The target is a core-binding (CB) domain-containing protein from Rhizobiaceae.

Target sequence: MTLGELADRYRLELQDESVGVRKSWEEMFRYTFRHYSAETELNSFDLDALSDRMLSADMNPRIVEGYTKRWLDLLEWARST

Starting nanobody, numbered sequentially along the chain: QVQLVESGGGLVQAGGSLRLSCAASGFSSFYVTMGWYRQAPGKQRELVAAILRGVPAKYGDSVKGRFTISRGNAKNTVYLQMNSLSVEDTAVYYCAWGISIYVIPTDEEDYDYWGQGTQVTVSS

Predicted complex (target, then binder):
Amino acid sequence: MTLGELADRYRLELQDESVGVRKSWEEMFRYTFRHYSAETELNSFDLDALSDRMLSADMNPRIVEGYTKRWLDLLEWARST
Amino acid sequence: QVQLVESGGGLVQAGGSLRLSCAASGFSSFYVTMGWYRQAPGKQRELVAAILRGVPAKYGDSVKGRFTISRGNAKNTVYLQMNSLSVEDTAVYYCAWGISIYVIPTDEEDYDYWGQGTQVTVSS
Repeated sequence: MTLGELADRYRLELQDESVGVRKSWEEMFRYTFRHYSAETELNSFDLDALSDRMLSADMNPRIVEGYTKRWLDLLEWARST
Repeated sequence: QVQLVESGGGLVQAGGSLRLSCAASGFSSFYVTMGWYRQAPGKQRELVAAILRGVPAKYGDSVKGRFTISRGNAKNTVYLQMNSLSVEDTAVYYCAWGISIYVIPTDEEDYDYWGQGTQVTVSS
């Protein structure tokens, strides 16, 4: 499974969420796919490397926390389904 | 959701020691603060100890010098070594995880994942 396929599957899970929730997930996906190909295999994805990149770019720590949390939740969702 | 599972609780005599363990069932990150909270009957849940990579560990005042928090070799395991136990340490101990950058959170609202708790009972 690729990151792009995972993101597409999770967008279906988000269909019934508020516009704000859906927008927050899309912002995280947009950021991620600037730096990782959508064809990246899930088993080669390094969440800590993404978080380190965000911190190195001096991103707001609260945004980094939010994106890191959303990815952790998504990875667990993927594992459990 | 990430599931946190505590182990190592039980009955121990005052002056004794216990070691609690917490393991996650899924993925982890270096940016997870791992903590232990406890709740005694009739009291509010309180921070016991917390650890975040690159930051000094934090301890509750009543446990400083007696308890030590540490990470396991894997990113998904945390331990609490409890020495010199007294009856005041009797409580349900909860593992808690929060995503945080640079600062160990002290408010329980900043911890996003919680275990079911493990009972520690200290007899005199």

All structures and outcomes here are computed predictions, and none has been confirmed by experiment.

## Mutant 1: I99D

Ile99, in the binder's CDR3, rests against target Glu65, Thr68 and Lys69. Is I99D predicted to bind better, worse or the same as the starting design?

Prediction: Worse. No reliable pose emerges, and the start remains the running best. Aspartate probably sacrifices nonpolar packing while bringing a negative charge near target Glu65.

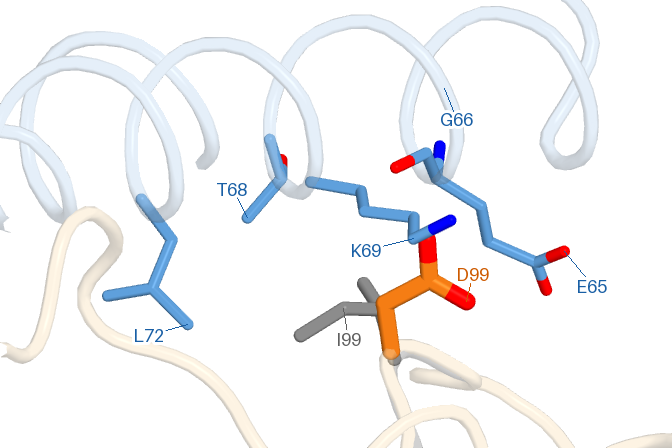
I99D laid onto the earlier pose, with the old side chain gray, the new one orange and target residues, including Glu65, Thr68 and Lys69, blue. These views use one predicted model apiece and draw its polar contacts as dashes; the text counts only contacts that most of the models share.

## Mutant 2: S29G and D112E

Binder Ser29 (CDR1) hydrogen-bonds to target Asp48, and binder Asp112 (CDR3) touches target Lys69. What is the modelled outcome of S29G with D112E?

Prediction: A reduction in binding. The nanobody cannot be placed with confidence. Glycine lacks serine's hydroxyl, a plausible cost, but this pair does not separate the two effects.

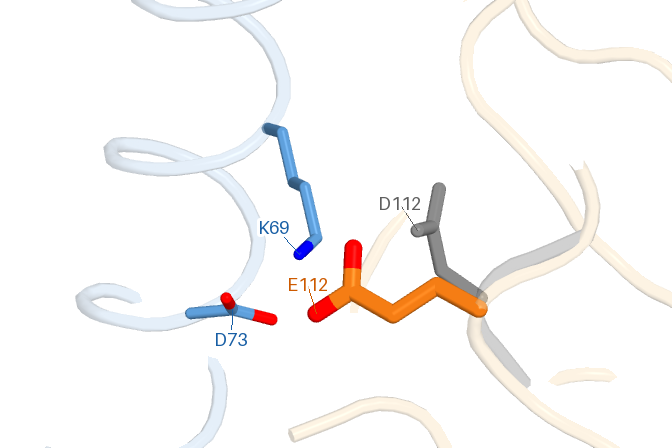
D112E laid onto the earlier pose, beside target Lys69 and Asp73.

## Mutant 3: Y31R

Tyr31 in CDR1 lies against target Ser51, Asp52 and Leu55, hydrogen-bonding to Asp52. Would Y31R be expected to raise or lower binding?

Prediction: Lower it, most likely. The pose is uncertain. In this background, a positive charge may not make up for the lost ring.

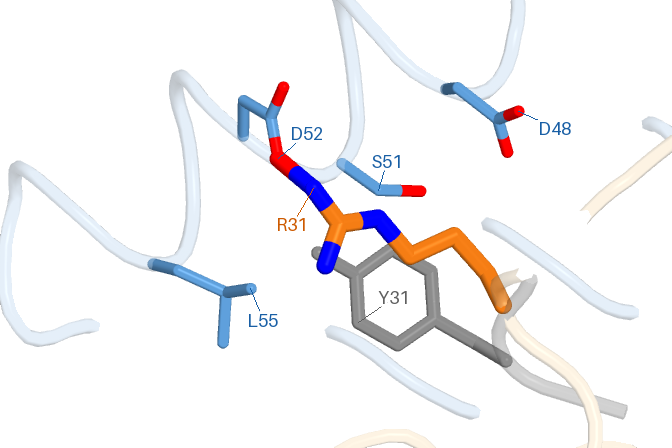
Y31R with target Asp48, Ser51, Asp52 and Leu55.

## Mutant 4: D110E

Asp110 in CDR3 makes no lasting contact with the target. Is D110E predicted to be a stronger binder?

Prediction: Yes, far stronger, and it becomes the running best. Glu110 forms a salt bridge with target Arg62, probably thanks to its longer reach, despite lying near target Glu65.

Binder Ser25 and Gly26 gain hydrogen bonds to target Glu76, and binder Trp97 meets target Leu72. Meanwhile binder Lys75 loses its salt bridge to target Asp48, and binder Ile101 leaves target Pro61 and Val64.

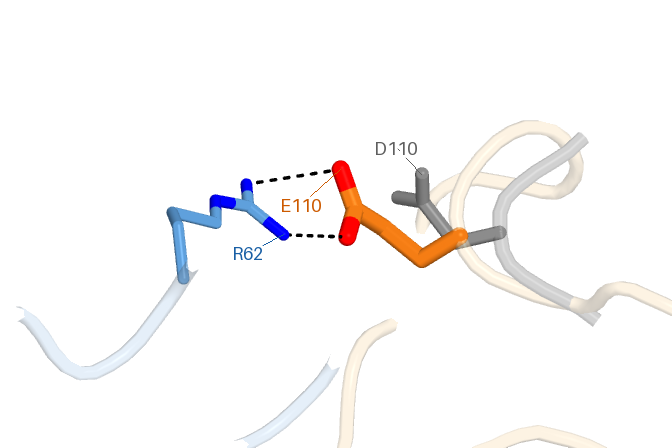
D110E with target Arg62.

## Mutant 5: F27R

Phe27 in CDR1 leans on target Leu75. Can F27R out-bind the running best in the model?

Prediction: Yes, it can, and F27R is carried forward. Arg27 keeps that contact and hydrogen-bonds to the backbone of target Leu42 and Phe45. Its long stem and polar tip seem to suit a site offering both packing and backbone carbonyls.

The backbone of binder Val2 gains a hydrogen bond to target Asp73, while that of binder Ile101 loses one to target Glu65. Binder Tyr102 eases off target Leu55.

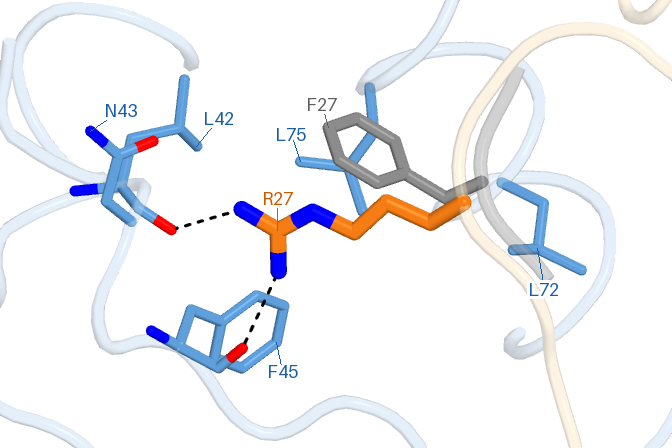
F27R with target Leu42, Phe45 and Leu75.

## Mutant 6: I99Q

Binder Ile99 still sits against target Glu65, Thr68 and Lys69. Should I99Q be considered a predicted downgrade from the running best?

Prediction: Yes, a large downgrade. No dependable pose is found. Glutamine is neutral, which suggests that polarity or shape matters here even without charge repulsion.

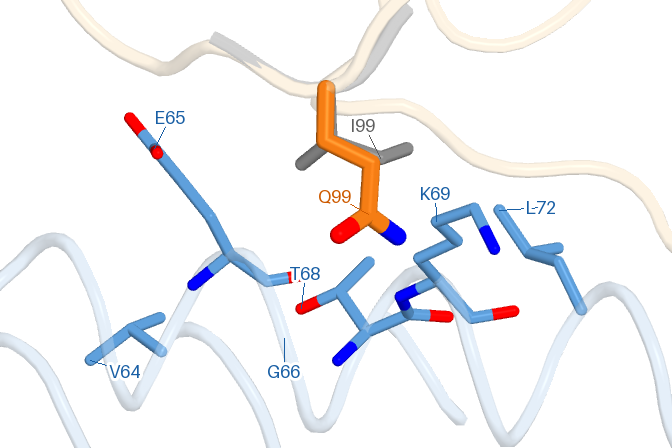
I99Q laid onto the earlier pose, near target Glu65, Thr68 and Lys69.

## Mutant 7: I99R

I99R puts a positive residue in place of the same binder isoleucine, beside target Glu65, Thr68 and Lys69. Is predicted binding better, worse or the same?

Prediction: Far worse than the running best, again without a trustworthy pose. Acidic, neutral polar and basic replacements all lose, so this stretch of target helix probably prefers a compact hydrophobic partner.

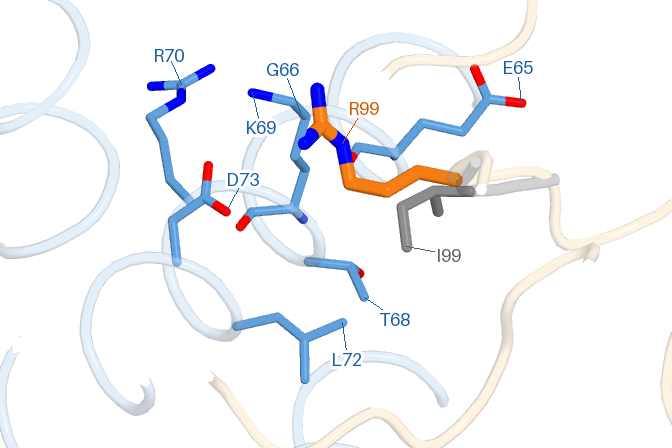
I99R laid onto the earlier pose, near target Glu65, Lys69 and Asp73.

## Mutant 8: Y31H

Binder Tyr31 now contacts target Ser51 and Leu55 and hydrogen-bonds to Asp52. What is the computed binding outcome of Y31H?

Prediction: A large reduction. His31 only grazes target Asp48, Ser51, Asp52 and Leu55, perhaps because it is too short. Binder Ile101 regains its bond to target Glu65, but binder Val2 loses its bond to target Asp73.

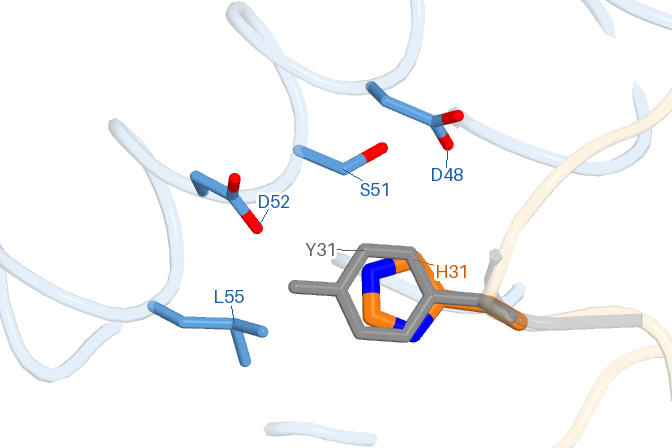
Y31H with target Asp48, Ser51, Asp52 and Leu55.

## Mutant 9: S29G

Binder Ser29 hydrogen-bonds to target Asp48 and now also touches target Leu72. Relative to the running best, would S29G alone be expected to raise or lower binding?

Prediction: Lower it, most likely by a lot. The model settles on no clear pose. Glycine removes the side chain and may make CDR1 too flexible.

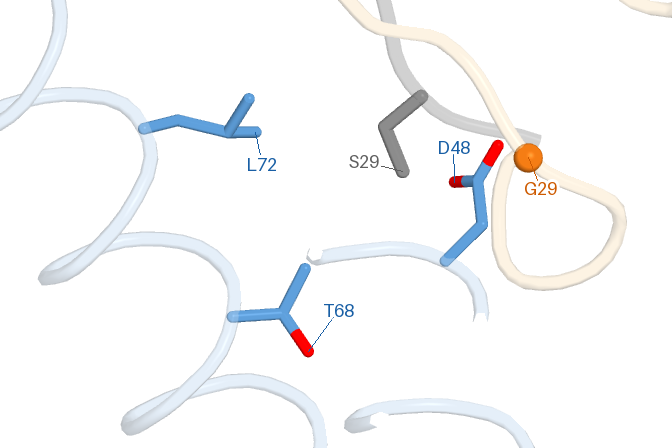
S29G with target Asp48, Thr68 and Leu72.

## Mutant 10: F30K and D112S

Phe30 in CDR1 hydrogen-bonds through its backbone to target Asp48, and binder Asp112 touches target Lys69. Do F30K and D112S give a stronger predicted binder?

Prediction: Yes, far stronger, and both join the running best. Lys30 keeps the backbone bond, nestles against target Asp48 and adds a salt bridge to target Asp52. Ser112 still touches target Lys69. Matching the acidic patch with lysine is a plausible reason, though neither mutation is tested alone.

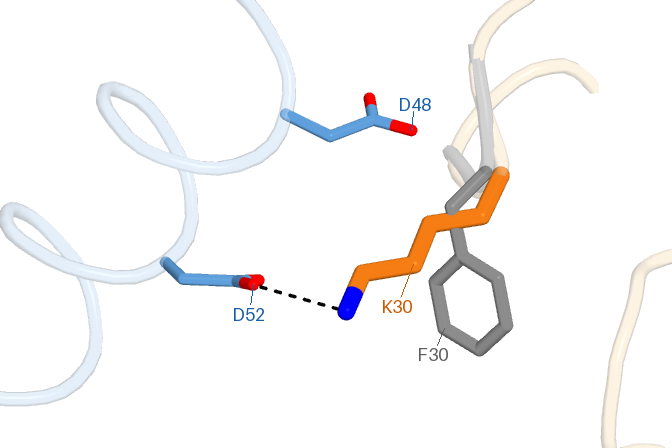
F30K with target Asp48 and Asp52.

## Mutant 11: R27F and K30R

Binder Arg27 bonds to the backbone of target Leu42 and Phe45 and touches Leu75, while binder Lys30 engages target Asp48 and Asp52. Can R27F with K30R out-bind the running best in the model?

Prediction: No, it falls short. Phe27 lies against target Leu47 and Leu72, and Arg30 forms salt bridges with both aspartates. Binder Tyr31 and Ile101 gain packing, but binder Val2 and Ser25 lose their hydrogen bonds. The bonds lost there and at position 27 may outweigh the gains, though the two mutations' effects are not separated.

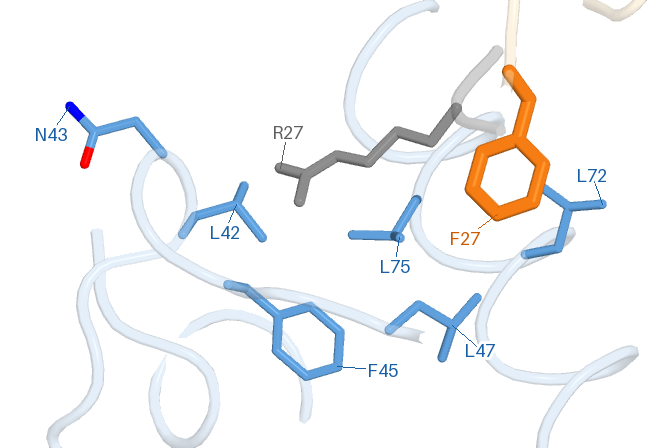
R27F with target Leu42, Phe45, Leu47, Leu72 and Leu75.

## Mutant 12: S29H and I101K

Binder Ser29 contacts target Asp48 and Leu72. Ile101 in CDR3 rests on target Leu55 and Glu65, with its backbone again bonded to Glu65. Is S29H with I101K a predicted downgrade?

Prediction: Yes, a large one. The nanobody adopts a different pose, where His29 has no stable contact and Lys101 makes a backbone hydrogen bond to target Asn43 and a salt bridge to target Asp46. Either mutation could have upset the earlier fit.

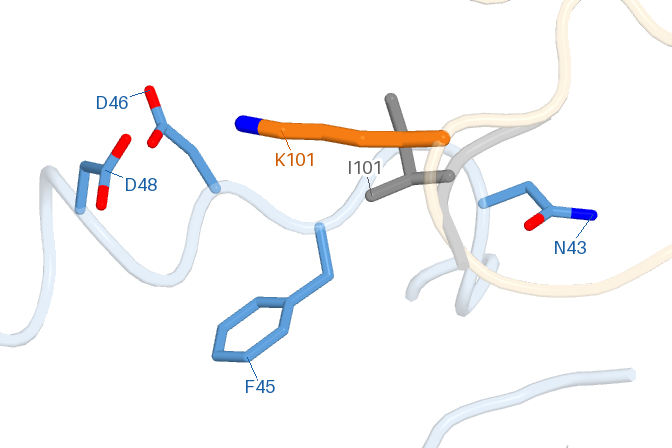
I101K with the old binder laid onto the new pose, near target Asn43 and Asp46.

## Mutant 13: R27D

Binder Arg27 reaches the target backbone at Leu42 and Phe45 and lies along Leu75. Is R27D predicted to be better, worse or the same as the running best?

Prediction: Far worse. No convincing pose results. Aspartate is short and its side chain cannot donate hydrogen bonds to carbonyls, which likely explains the loss.

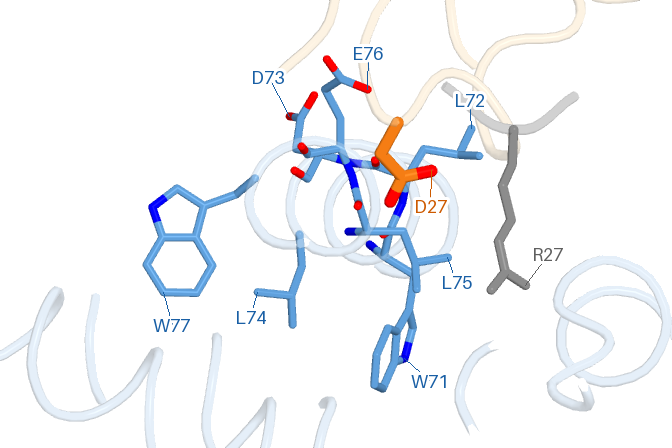
R27D laid onto the earlier pose, near target Leu72, Leu75 and Glu76.

## Mutant 14: R27I

R27I puts a branched hydrophobic residue where the binder's arginine meets target Leu42, Phe45 and Leu75. What is the expected binding outcome?

Prediction: A large reduction. Ile27 contacts target Leu72 and Leu75 without the backbone bonds. Binder Val2 and Ser25 also lose their hydrogen bonds, although binder Ile99 reaches target Leu72. Packing alone seems unable to replace arginine here.

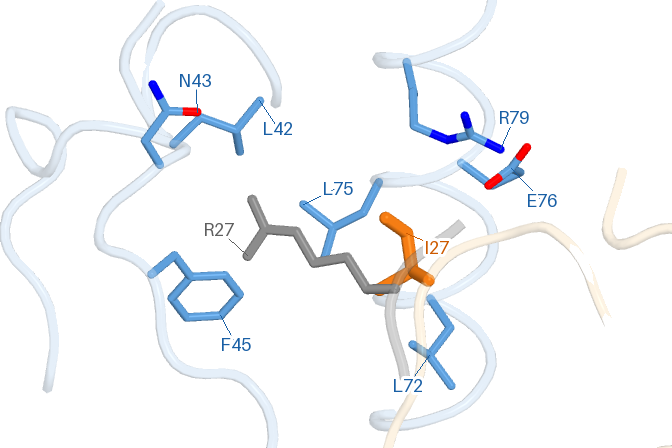
R27I with target Leu42, Phe45, Leu72 and Leu75.

## Mutant 15: S29Y

Binder Ser29 sits against target Leu72 while bonding to Asp48. Would S29Y be expected to raise or lower binding relative to the running best?

Prediction: Lower it sharply, most likely. Tyr29 meets target Leu47 and Leu72, the Asp48 bond disappears and the pose shifts. Binder Tyr31, Ile99 and Ile101 gain packing, while binder Val2 and Ser25 lose hydrogen bonds. The ring is probably too bulky for serine's place.

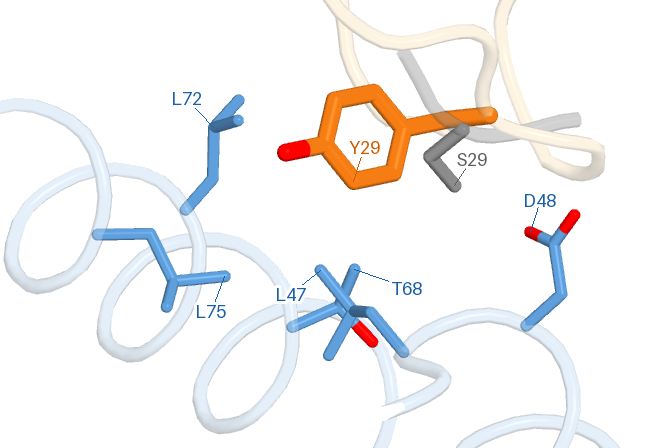
S29Y with target Leu47, Asp48 and Leu72.

## Mutant 16: Y31R and Y102A

Binder Tyr31 contacts target Ser51, Asp52 and Leu55, while Tyr102 in CDR3 only brushes Leu55. Do Y31R and Y102A make a stronger predicted binder?

Prediction: No, it binds about as well, and the running best stays. Arg31 hydrogen-bonds to target Ser51, forms a salt bridge with Asp52 and touches Thr68. Ala102 has no consistent contact. Since Y31R alone loses ground in the starting design, its tolerance here may depend on Y102A or on the mutations carried forward.

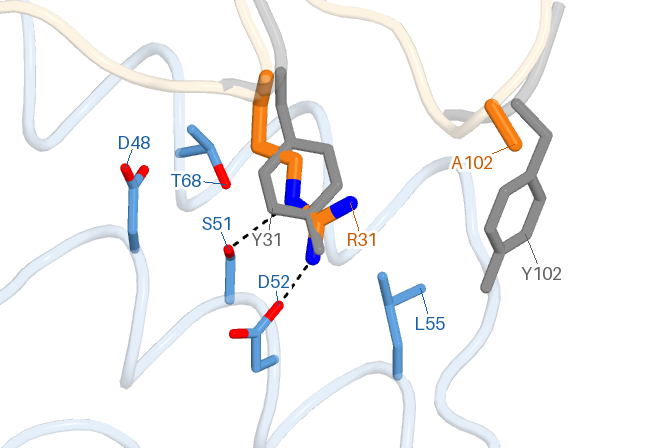
Y31R and Y102A with target Ser51, Asp52, Leu55 and Thr68.

## What the target wants

The best design overall carries F27R, F30K, D110E and D112S, and is predicted to bind far better than the start, with a confidently modelled interface.

Final sequence: QVQLVESGGGLVQAGGSLRLSCAASGRSSKYVTMGWYRQAPGKQRELVAAILRGVPAKYGDSVKGRFTISRGNAKNTVYLQMNSLSVEDTAVYYCAWGISIYVIPTDEEEYSYWGQGTQVTVSS

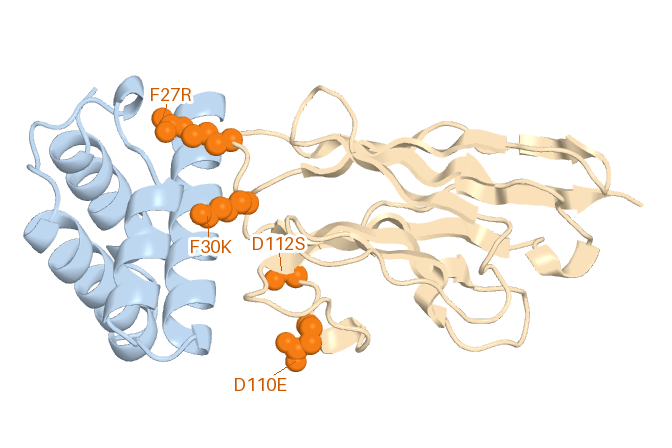
The whole final complex, with the target pale blue, the binder pale orange and side chains that differ from the start as orange spheres.

In CDR1, the predictions favor arginine at 27 for the target backbone at Leu42 and Phe45, and a small serine at 29 for target Asp48. They favor lysine at 30, tested together with Ser112, facing target Asp48 and Asp52. Position 31 appears to need enough reach to bond with target Asp52, which tyrosine supplies, as does arginine in one background.

In CDR3, they favor hydrophobic Ile99 against the target helix and glutamate at 110, although its salt bridge to target Arg62 is not among the final contacts. Binder Trp97 and Ile101 add packing, and binder Val2, Ser25, Gly26 and Tyr113 supply hydrogen bonds around target Asp73 and Glu76.

The predictions argue against polar or charged residues at binder position 99, acidic or purely hydrophobic ones at 27, glycine or bulky rings at 29, and histidine at 31.